Interviewer: What is the target?

Designer: It is a DUF2795 domain-containing protein from Streptosporangiaceae, or possibly one domain of that protein. The site is a mostly helical surface with adjoining loops, and the binder is a helical minibinder of 92 residues. Every structure and every effect on binding described here is computed rather than measured.

Interviewer: The target sequence is: MSDHAVLDELRQAIDEAFGERDRVSIREVYSHASEHVNLPADLLAHLNELPEGAYNRQEVTEAINDVIRRRGEQESLGLLDSPDSGA

The starting binder is: SEVEEEVREYIETIREIFEKLDRASGKAARQIVLVLILLLIDFFNYMRNHGYRDTSEARRLVDRLARIIREKYGEDDEIRRYFLRLLEEVER

A model of the two together, with the target as the first chain:
Amino acid sequence: MSDHAVLDELRQAIDEAFGERDRVSIREVYSHASEHVNLPADLLAHLNELPEGAYNRQEVTEAINDVIRRRGEQESLGLLDSPDSGA
Amino acid sequence: SEVEEEVREYIETIREIFEKLDRASGKAARQIVLVLILLLIDFFNYMRNHGYRDTSEARRLVDRLARIIREKYGEDDEIRRYFLRLLEEVER
């Protein structure tokens, strides 16, 4: 079984942080990630590697995937699905 | 200033998460402790990158978290490892 379930929970936390907003900070993502007990610490620590600033959904997704790739974790964790891959 | 407002937003968010911790137990509490560590690391990086020198409130929050970790997570190697990263960040 792949680790898609873990990334699905992270995607849920990201979606919750956005709610009706177009842009969120990493602080807001962490706040909502605290509600998800199955997110491993090493995955949550990846958020500290992101540049500061406000992000839209595509930017958050791509930034997290870039961290996963840089760490060579794409086979063990997988990658988040692109929210707008068809554009 | 924009930096002072963002510092205030960090502090408010961290305090709200401490309130969640007060009401949590077991796995939920442990997860909140990890998030607090990581968010505090982010906060100290933010203050350093922007030359914000009044770290007294943030340091009090680190002290509060240290007491919780000592009391409840003293045998948790993962929590201790991440907390040590936070302490290193505080001293940078």
């Amino acid at each position: 079984m792949s680790d898609h379930a873990v990334l699905d929970e992270l995607r849920q936390a990201i979606d919750e942080a956005f709610g009706e907003r177009d842009r969120v900070s990493i602080r807001e993502v962490y706040s909502h990630a605290s509600e998800h007990v199955n997110l491993p610490a090493d995955l949550l620590a990846h958020l500290n590697e992101l540049p500061e600033g406000a992000y839209n959904r595509q930017e958050v997704t791509e930034a997290i995937n870039d961290v996963i790739r840089r760490r060579g974790e794409q086979e063990s964790l997988g990658l988040l699905d692109s929210p707008d891959s068809g554009a | 200033s924009e930096v002072e407002e963002e510092v205030r937003e960090y502090i408010e968010t961290i305090r709200e998460i401490f309130e969640k911790l007060d009401r949590a137990s077991g796995k939920a509490a442990r997860q909140i402790v990890l998030v607090l560590i990581l968010l505090l690391i982010d906060f100290f990086n933010y203050m350093r990158n922007h030359g914000y020198r009044d770290t007294s409130e943030a340091r009090r929050l680190v002290d509060r978290l240290a007491r919780i970790i000592r009391e409840k997570y003293g045998e948790d190697d993962e929590i201790r490892r991440y907390f040590l990263r936070l302490l290193e960040e505080v001293e940078r």

How do they meet?

Designer: On binder helix 2, Leu34, Val35, Leu38 and Leu39 cover a patch that includes target Tyr30, Ala41, Leu44 and Ala45. On helix 1, Glu6 and Glu9 form salt bridges with target Arg27, and Lys20 pairs with target Glu35. Helix 4 reaches target Ala41 and Ala45. Each variant is compared with the parent, meaning the best design so far.

Interviewer: What does Y82H do in binder helix 4?

Designer: It is a large predicted loss. Tyr82 rests against target Ala41 and Ala45, while histidine reaches only Ala41. Binder His50 also loses its packing against target Glu52. The smaller, more polar ring may cover the alanines less well.

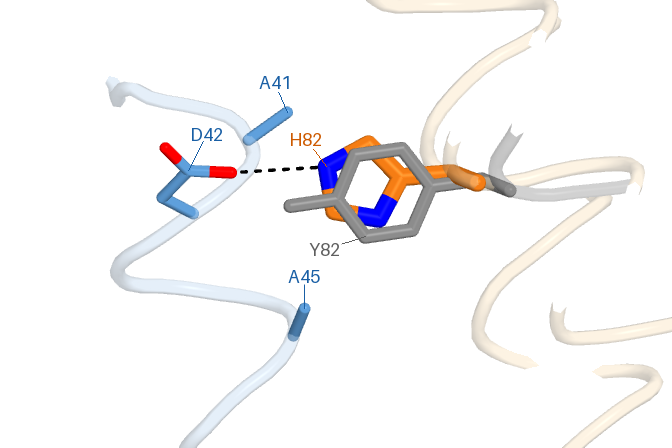
Binder substitution Y82H, with the old side chain gray, the new one orange, and target Ala41, Asp42 and Ala45 blue. Here and below, any dashes link polar atoms that lie close in one sampled model; the text follows the consensus of the predictions, so the two can differ.

Interviewer: And Q31A, in helix 2?

Designer: This variant outperforms the parent in silico and takes its place. Gln31 hydrogen-bonds to the backbone of target His36 and Leu39 and lies against His36 and Val37. Alanine keeps only the Val37 contact. One inference is that those hydrogen bonds do not repay the cost of taking a polar amide out of water.

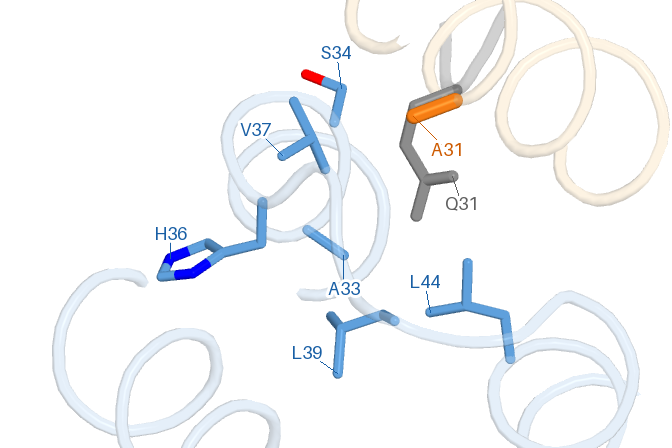
Binder substitution Q31A, with target His36, Val37 and Leu39.

Interviewer: How does K20R fare in helix 1?

Designer: It is predicted to destabilize the complex greatly. Arginine keeps lysine's salt bridge to target Glu35 and adds hydrogen bonds to target Ser34 and the Ser31 backbone. However, binder Ala31 leaves target Val37, and binder Leu38 loses its backbone hydrogen bond to target Asn48. The local additions may come at the expense of fit elsewhere in this parent.

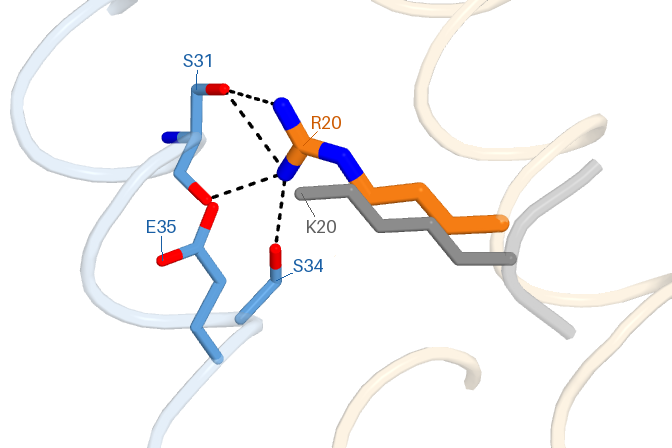
Binder substitution K20R, with target Ser31, Ser34 and Glu35.

Interviewer: What about Y10Q and I17Q in helix 1, together with L34F in helix 2?

Designer: That is a far poorer predicted binder. In the parent, Tyr10 lies against target Arg27, Ile17 grazes target Ser31 and Ser34, and Leu34 meets target Ala41. The variant has no reliable placement on the target, so its contacts cannot be read and no single substitution can be blamed.

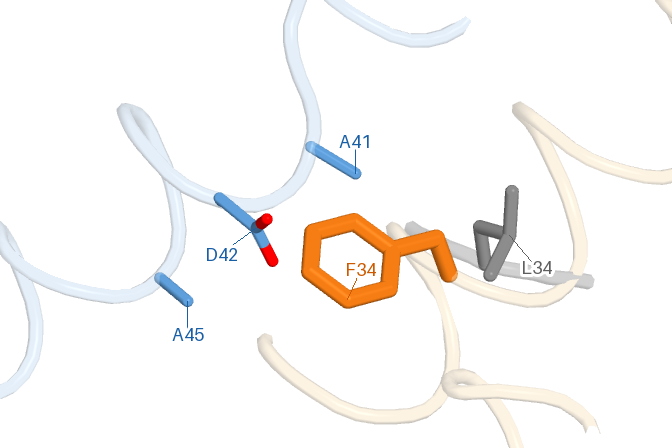
Binder substitution L34F, with target Ala41, Asp42 and Ala45.

Interviewer: What does Y82H do now that the parent carries Q31A?

Designer: It again underperforms badly in silico. Histidine now hydrogen-bonds to target Asp42, which also gains a salt bridge from binder Arg81. Yet tyrosine's contact with target Ala45 is lost, as is the bond from binder Leu38 to target Asn48. The new polar contacts apparently do not compensate here.

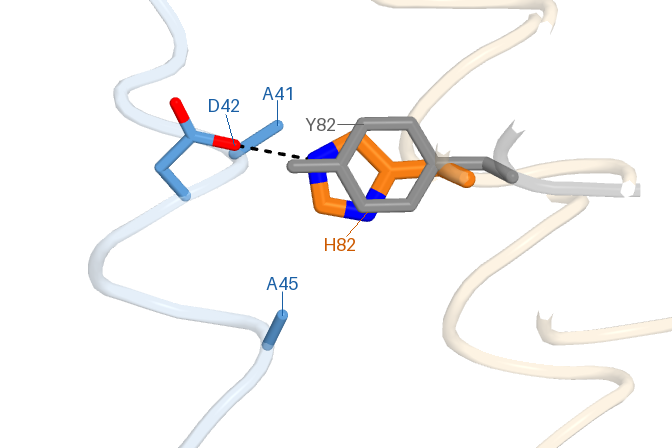
Binder substitution Y82H, with target Ala41, Asp42 and Ala45.

Interviewer: And I17T on its own?

Designer: It is predicted to be very damaging. Ile17 only brushes target Ser31 and Ser34, and threonine makes no lasting contact. Elsewhere, binder Glu9, Leu38 and His50 lose contacts with target Arg27, Asn48 and Glu52, respectively. Such scattered losses suggest that a larger hydrophobic side chain here helps position the helices.

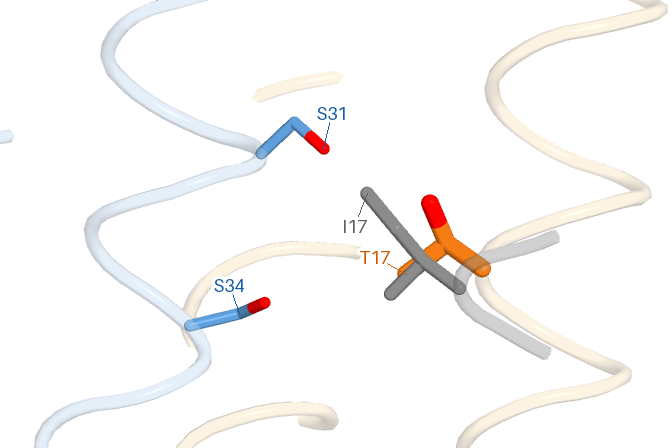
Binder substitution I17T, with target Ser31 and Ser34.

Interviewer: What comes of combining E6Y, Y10W and A31L?

Designer: A large predicted loss. The substitutions remove Glu6's salt bridge with target Arg27, enlarge the ring lying against that arginine, and add bulk where Ala31 meets target Val37. Lost charge pairing or crowding could be responsible, but the modelled complex is too uncertain to tell.

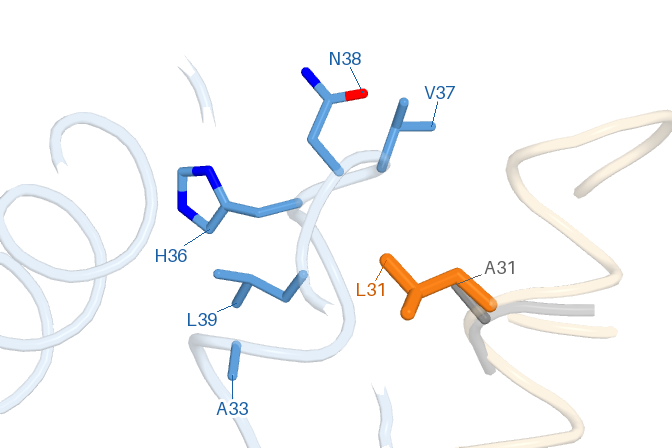
Binder substitution A31L, with target His36, Val37 and Asn38.

Interviewer: How about L34V, in helix 2?

Designer: It is predicted to stabilize the complex, and it joins Q31A in the parent. Valine touches target Ala41 just as leucine does. Binder Tyr82 gains a hydrogen bond to target Asp42, although binder Glu78 now sits near that like charge. The shorter side chain may let helix 4 settle closer to the target.

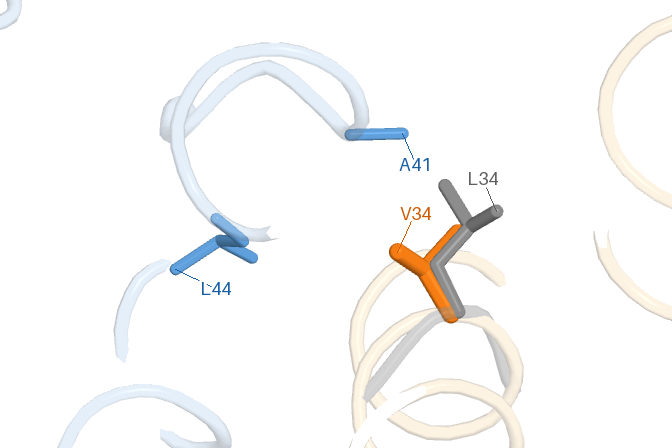
Binder substitution L34V, with target Ala41 and Leu44.

Interviewer: And N45R, further along that helix?

Designer: Predicted binding is essentially unchanged, so the parent stays. Asn45 has no persistent partner on the target, whereas arginine reaches the backbone of target Asn48. That hydrogen bond may only just pay for restraining a long, flexible side chain.

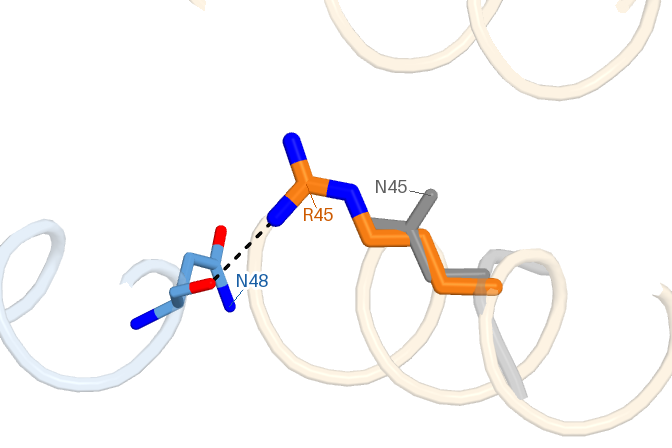
Binder substitution N45R, with target Asn48.

Interviewer: What does T13W do in helix 1?

Designer: It makes a much poorer predicted binder. Thr13 sits against target Arg27 and hydrogen-bonds to it, while the tryptophan variant finds no dependable binding arrangement. The bulky indole probably does not fit the space that threonine occupies.

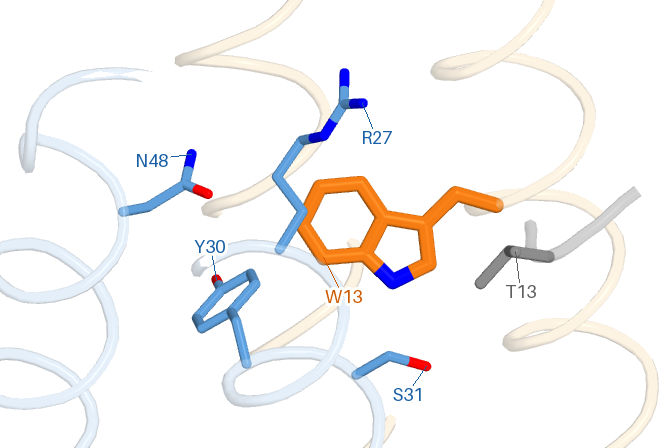
Binder substitution T13W, with target Arg27, Tyr30 and Ser31.

Interviewer: How does K20R behave with L34V in place?

Designer: Here it is predicted to be tolerated, with no gain, so lysine stays. As before, arginine keeps the bridge to target Glu35 and adds bonds to Ser31 and Ser34, but now nothing is lost elsewhere. This suggests that its earlier penalty depends on the surrounding interface.

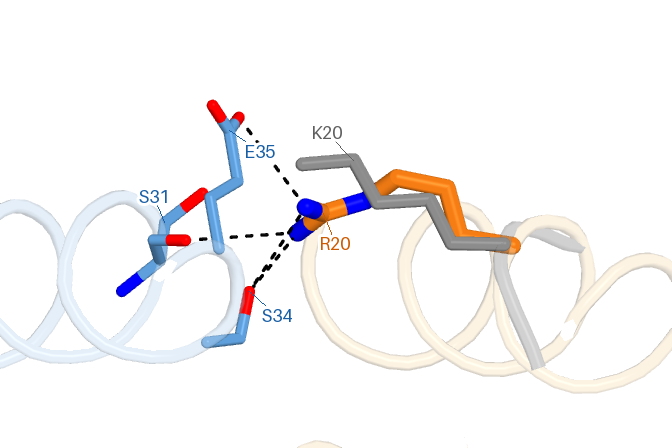
Binder substitution K20R, with target Ser31, Ser34 and Glu35.

Interviewer: What about I17L, D42R and Y82H together, in helices 1, 2 and 4?

Designer: The combination is a predicted gain, and all three enter the parent. The binder's Asp42 only skims target Arg27 and Asn48. Arginine in its place lies against target Ile26 and Asn48, hydrogen-bonds to Asn48 and the backbone of Leu47, Leu50 and Pro51, and forms a salt bridge with Glu52. Its long, positive side chain suits a loop offering carbonyl oxygens beside an acid.

Binder Leu17 stays marginal, near target Ser34, while His82 keeps tyrosine's contacts with target Ala41 and Asp42 but gives up Ala45. Target Glu52 also exchanges a hydrogen bond with binder His50 for one with Tyr10. Arg42 is a plausible source of the gain, but no variant isolates it, and His82 could be helping or still carrying a cost.

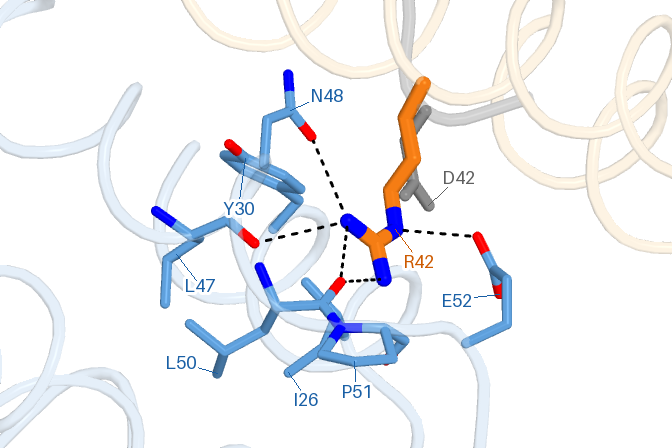
Binder substitution D42R, with target Ile26, Leu47, Asn48, Leu50, Pro51 and Glu52.

Interviewer: And E78M, in helix 4?

Designer: It runs level with the parent in silico and is not kept. Glu78 hydrogen-bonds to the backbone of target Ala41 and Asp42 but sits near Asp42's negative charge. Methionine simply rests against both residues. Relief from repulsion may offset the lost bonds.

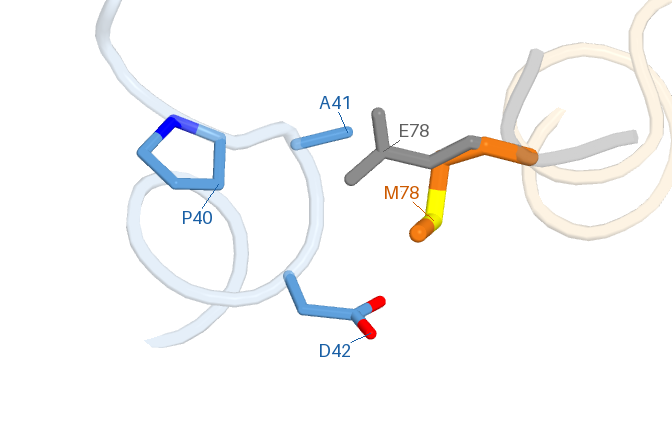
Binder substitution E78M, with target Pro40, Ala41 and Asp42.

Interviewer: How does a variant with Y10D, A24S and E91R compare?

Designer: It underperforms in silico. Tyr10 lies along target Arg27 and hydrogen-bonds to target Glu52, whereas aspartate offers only a salt bridge to Arg27. Binder Glu9 and Ala31 also lose packing against the target. Position 24, in a loop, and position 91, in helix 4, make no stable target contact before or after. Losing the ring is a likely cause, though the other substitutions could act indirectly.

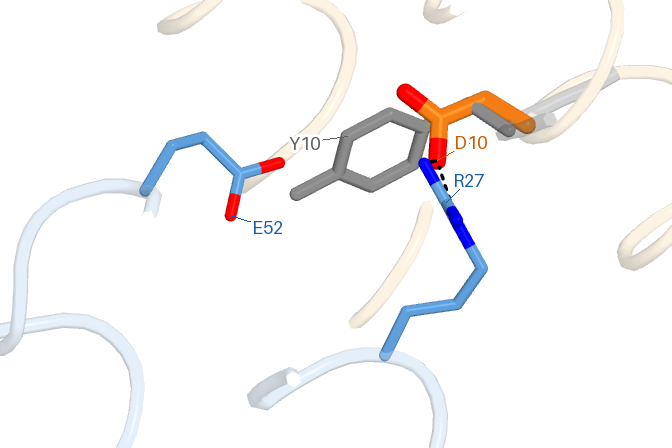
Binder substitution Y10D, with target Arg27 and Glu52.

Interviewer: What does R81H do in helix 4?

Designer: It is predicted to be neutral, and the parent stands. Histidine gives up arginine's salt bridge to target Asp42 and finds no replacement, so that bridge appears to contribute little.

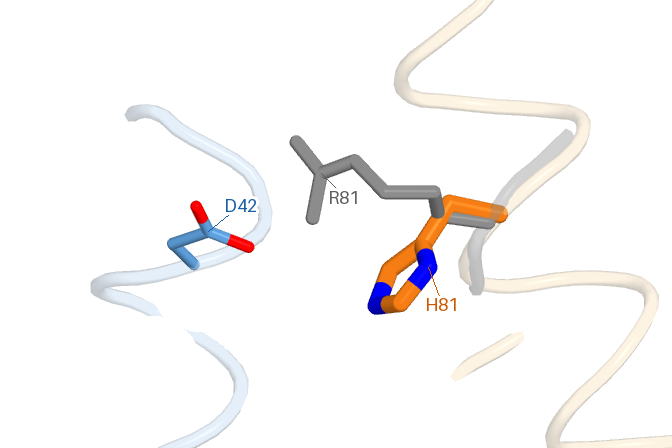
Binder substitution R81H, with target Asp42.

Interviewer: And A31I, in helix 2?

Designer: There is neither a predicted gain nor a loss, so alanine remains. Isoleucine keeps the contact with target Val37 and adds target Ser34. Since a larger side chain fits, alanine's advantage over glutamine may have more to do with polarity than size.

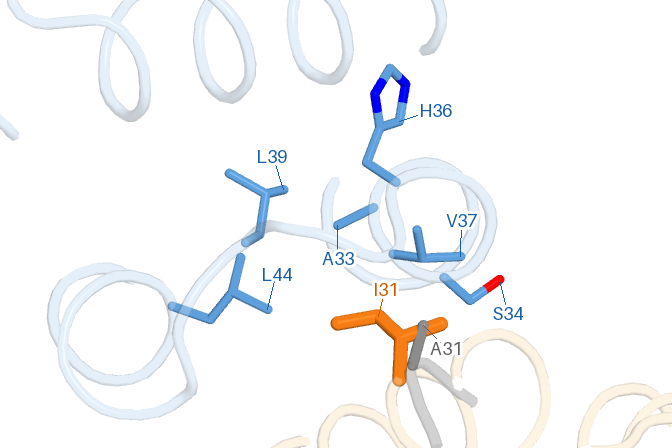
Binder substitution A31I, with target Ser34, His36 and Val37.

Interviewer: What about K27H, a turn earlier in that helix?

Designer: It is predicted to be tolerated but is not carried forward. Lysine and histidine both lean on target Val37, a contact that does not seem to need lysine's charge.

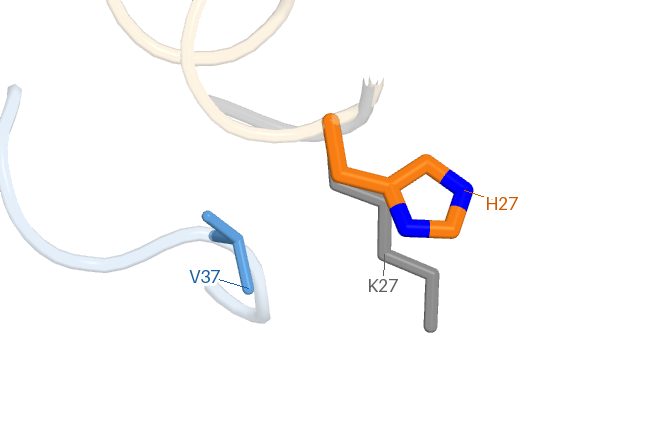
Binder substitution K27H, with target Val37.

Interviewer: How does V35L fare, also in helix 2?

Designer: It is a comparable predicted binder, and valine stays. Either side chain covers target Tyr30, Ala33 and Ser34. Binder Thr13 and Lys20 gain hydrogen bonds to target Arg27 and Ser34, respectively, without any evident benefit.

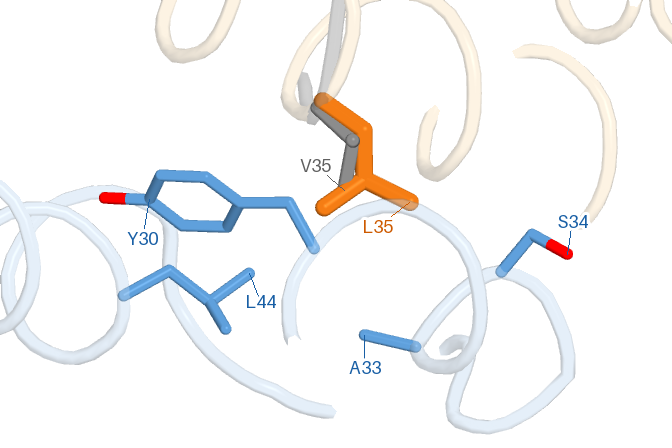
Binder substitution V35L, with target Tyr30, Ala33 and Ser34.

Interviewer: And Y46F, in the same helix?

Designer: It roughly matches the parent in silico and is not adopted. Both rings lie against target Glu52, which suggests that the tyrosine hydroxyl is dispensable.

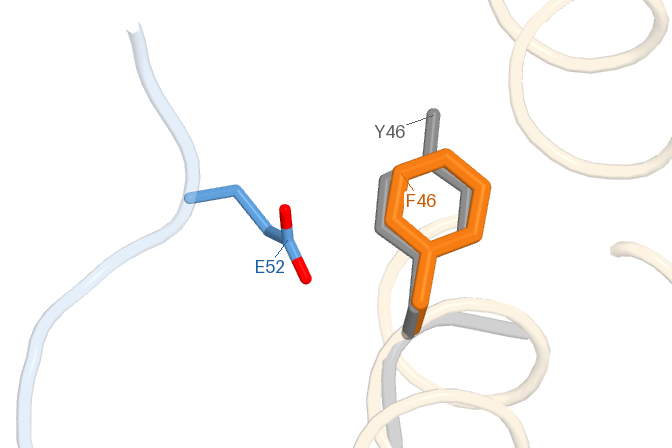
Binder substitution Y46F, with target Glu52.

Interviewer: Which design is best overall?

Designer: The one carrying I17L, Q31A, L34V, D42R and Y82H. It is a far better predicted binder than the starting design, and its interface is modelled with confidence. Its sequence is: SEVEEEVREYIETIRELFEKLDRASGKAARAIVVVLILLLIRFFNYMRNHGYRDTSEARRLVDRLARIIREKYGEDDEIRRHFLRLLEEVER

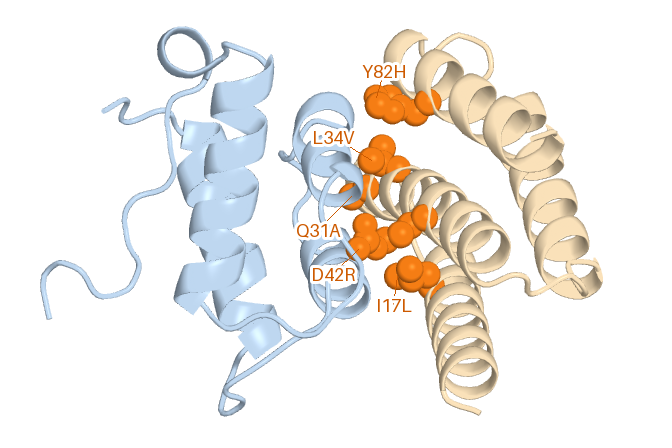
The whole final complex, with the target pale blue, the binder pale orange, and side chains that differ from the start as orange spheres.

Interviewer: So what does this target want from a binder?

Designer: The predictions favor a nonpolar face on binder helix 2, with alanine or isoleucine at 31 against target Val37, valine over leucine at 34 against target Ala41, and valine or leucine at 35 against target Tyr30. Binder Leu38 and Leu39 complete that face, though neither is varied.

Around it, the favored design complements the target's charges. Binder Glu6 and Glu9 pair with target Arg27, flanked by aromatic Tyr10 and compact Thr13, and a positive residue at binder position 20 meets target Glu35, with lysine the safer choice. Binder Arg42 engages the target from Leu47 to Glu52, although its support comes from a combined variant. Binder position 17 appears to need a hydrophobic side chain such as isoleucine or leucine, while positions 27, 45, 46, 78 and 81 each accept the alternative tried.

The predictions argue against tryptophan at binder position 13, threonine at 17, Y82H on its own and, less certainly, removing the ring at 10. They also give little reason to add peripheral hydrogen bonds for their own sake, especially at the cost of nonpolar packing.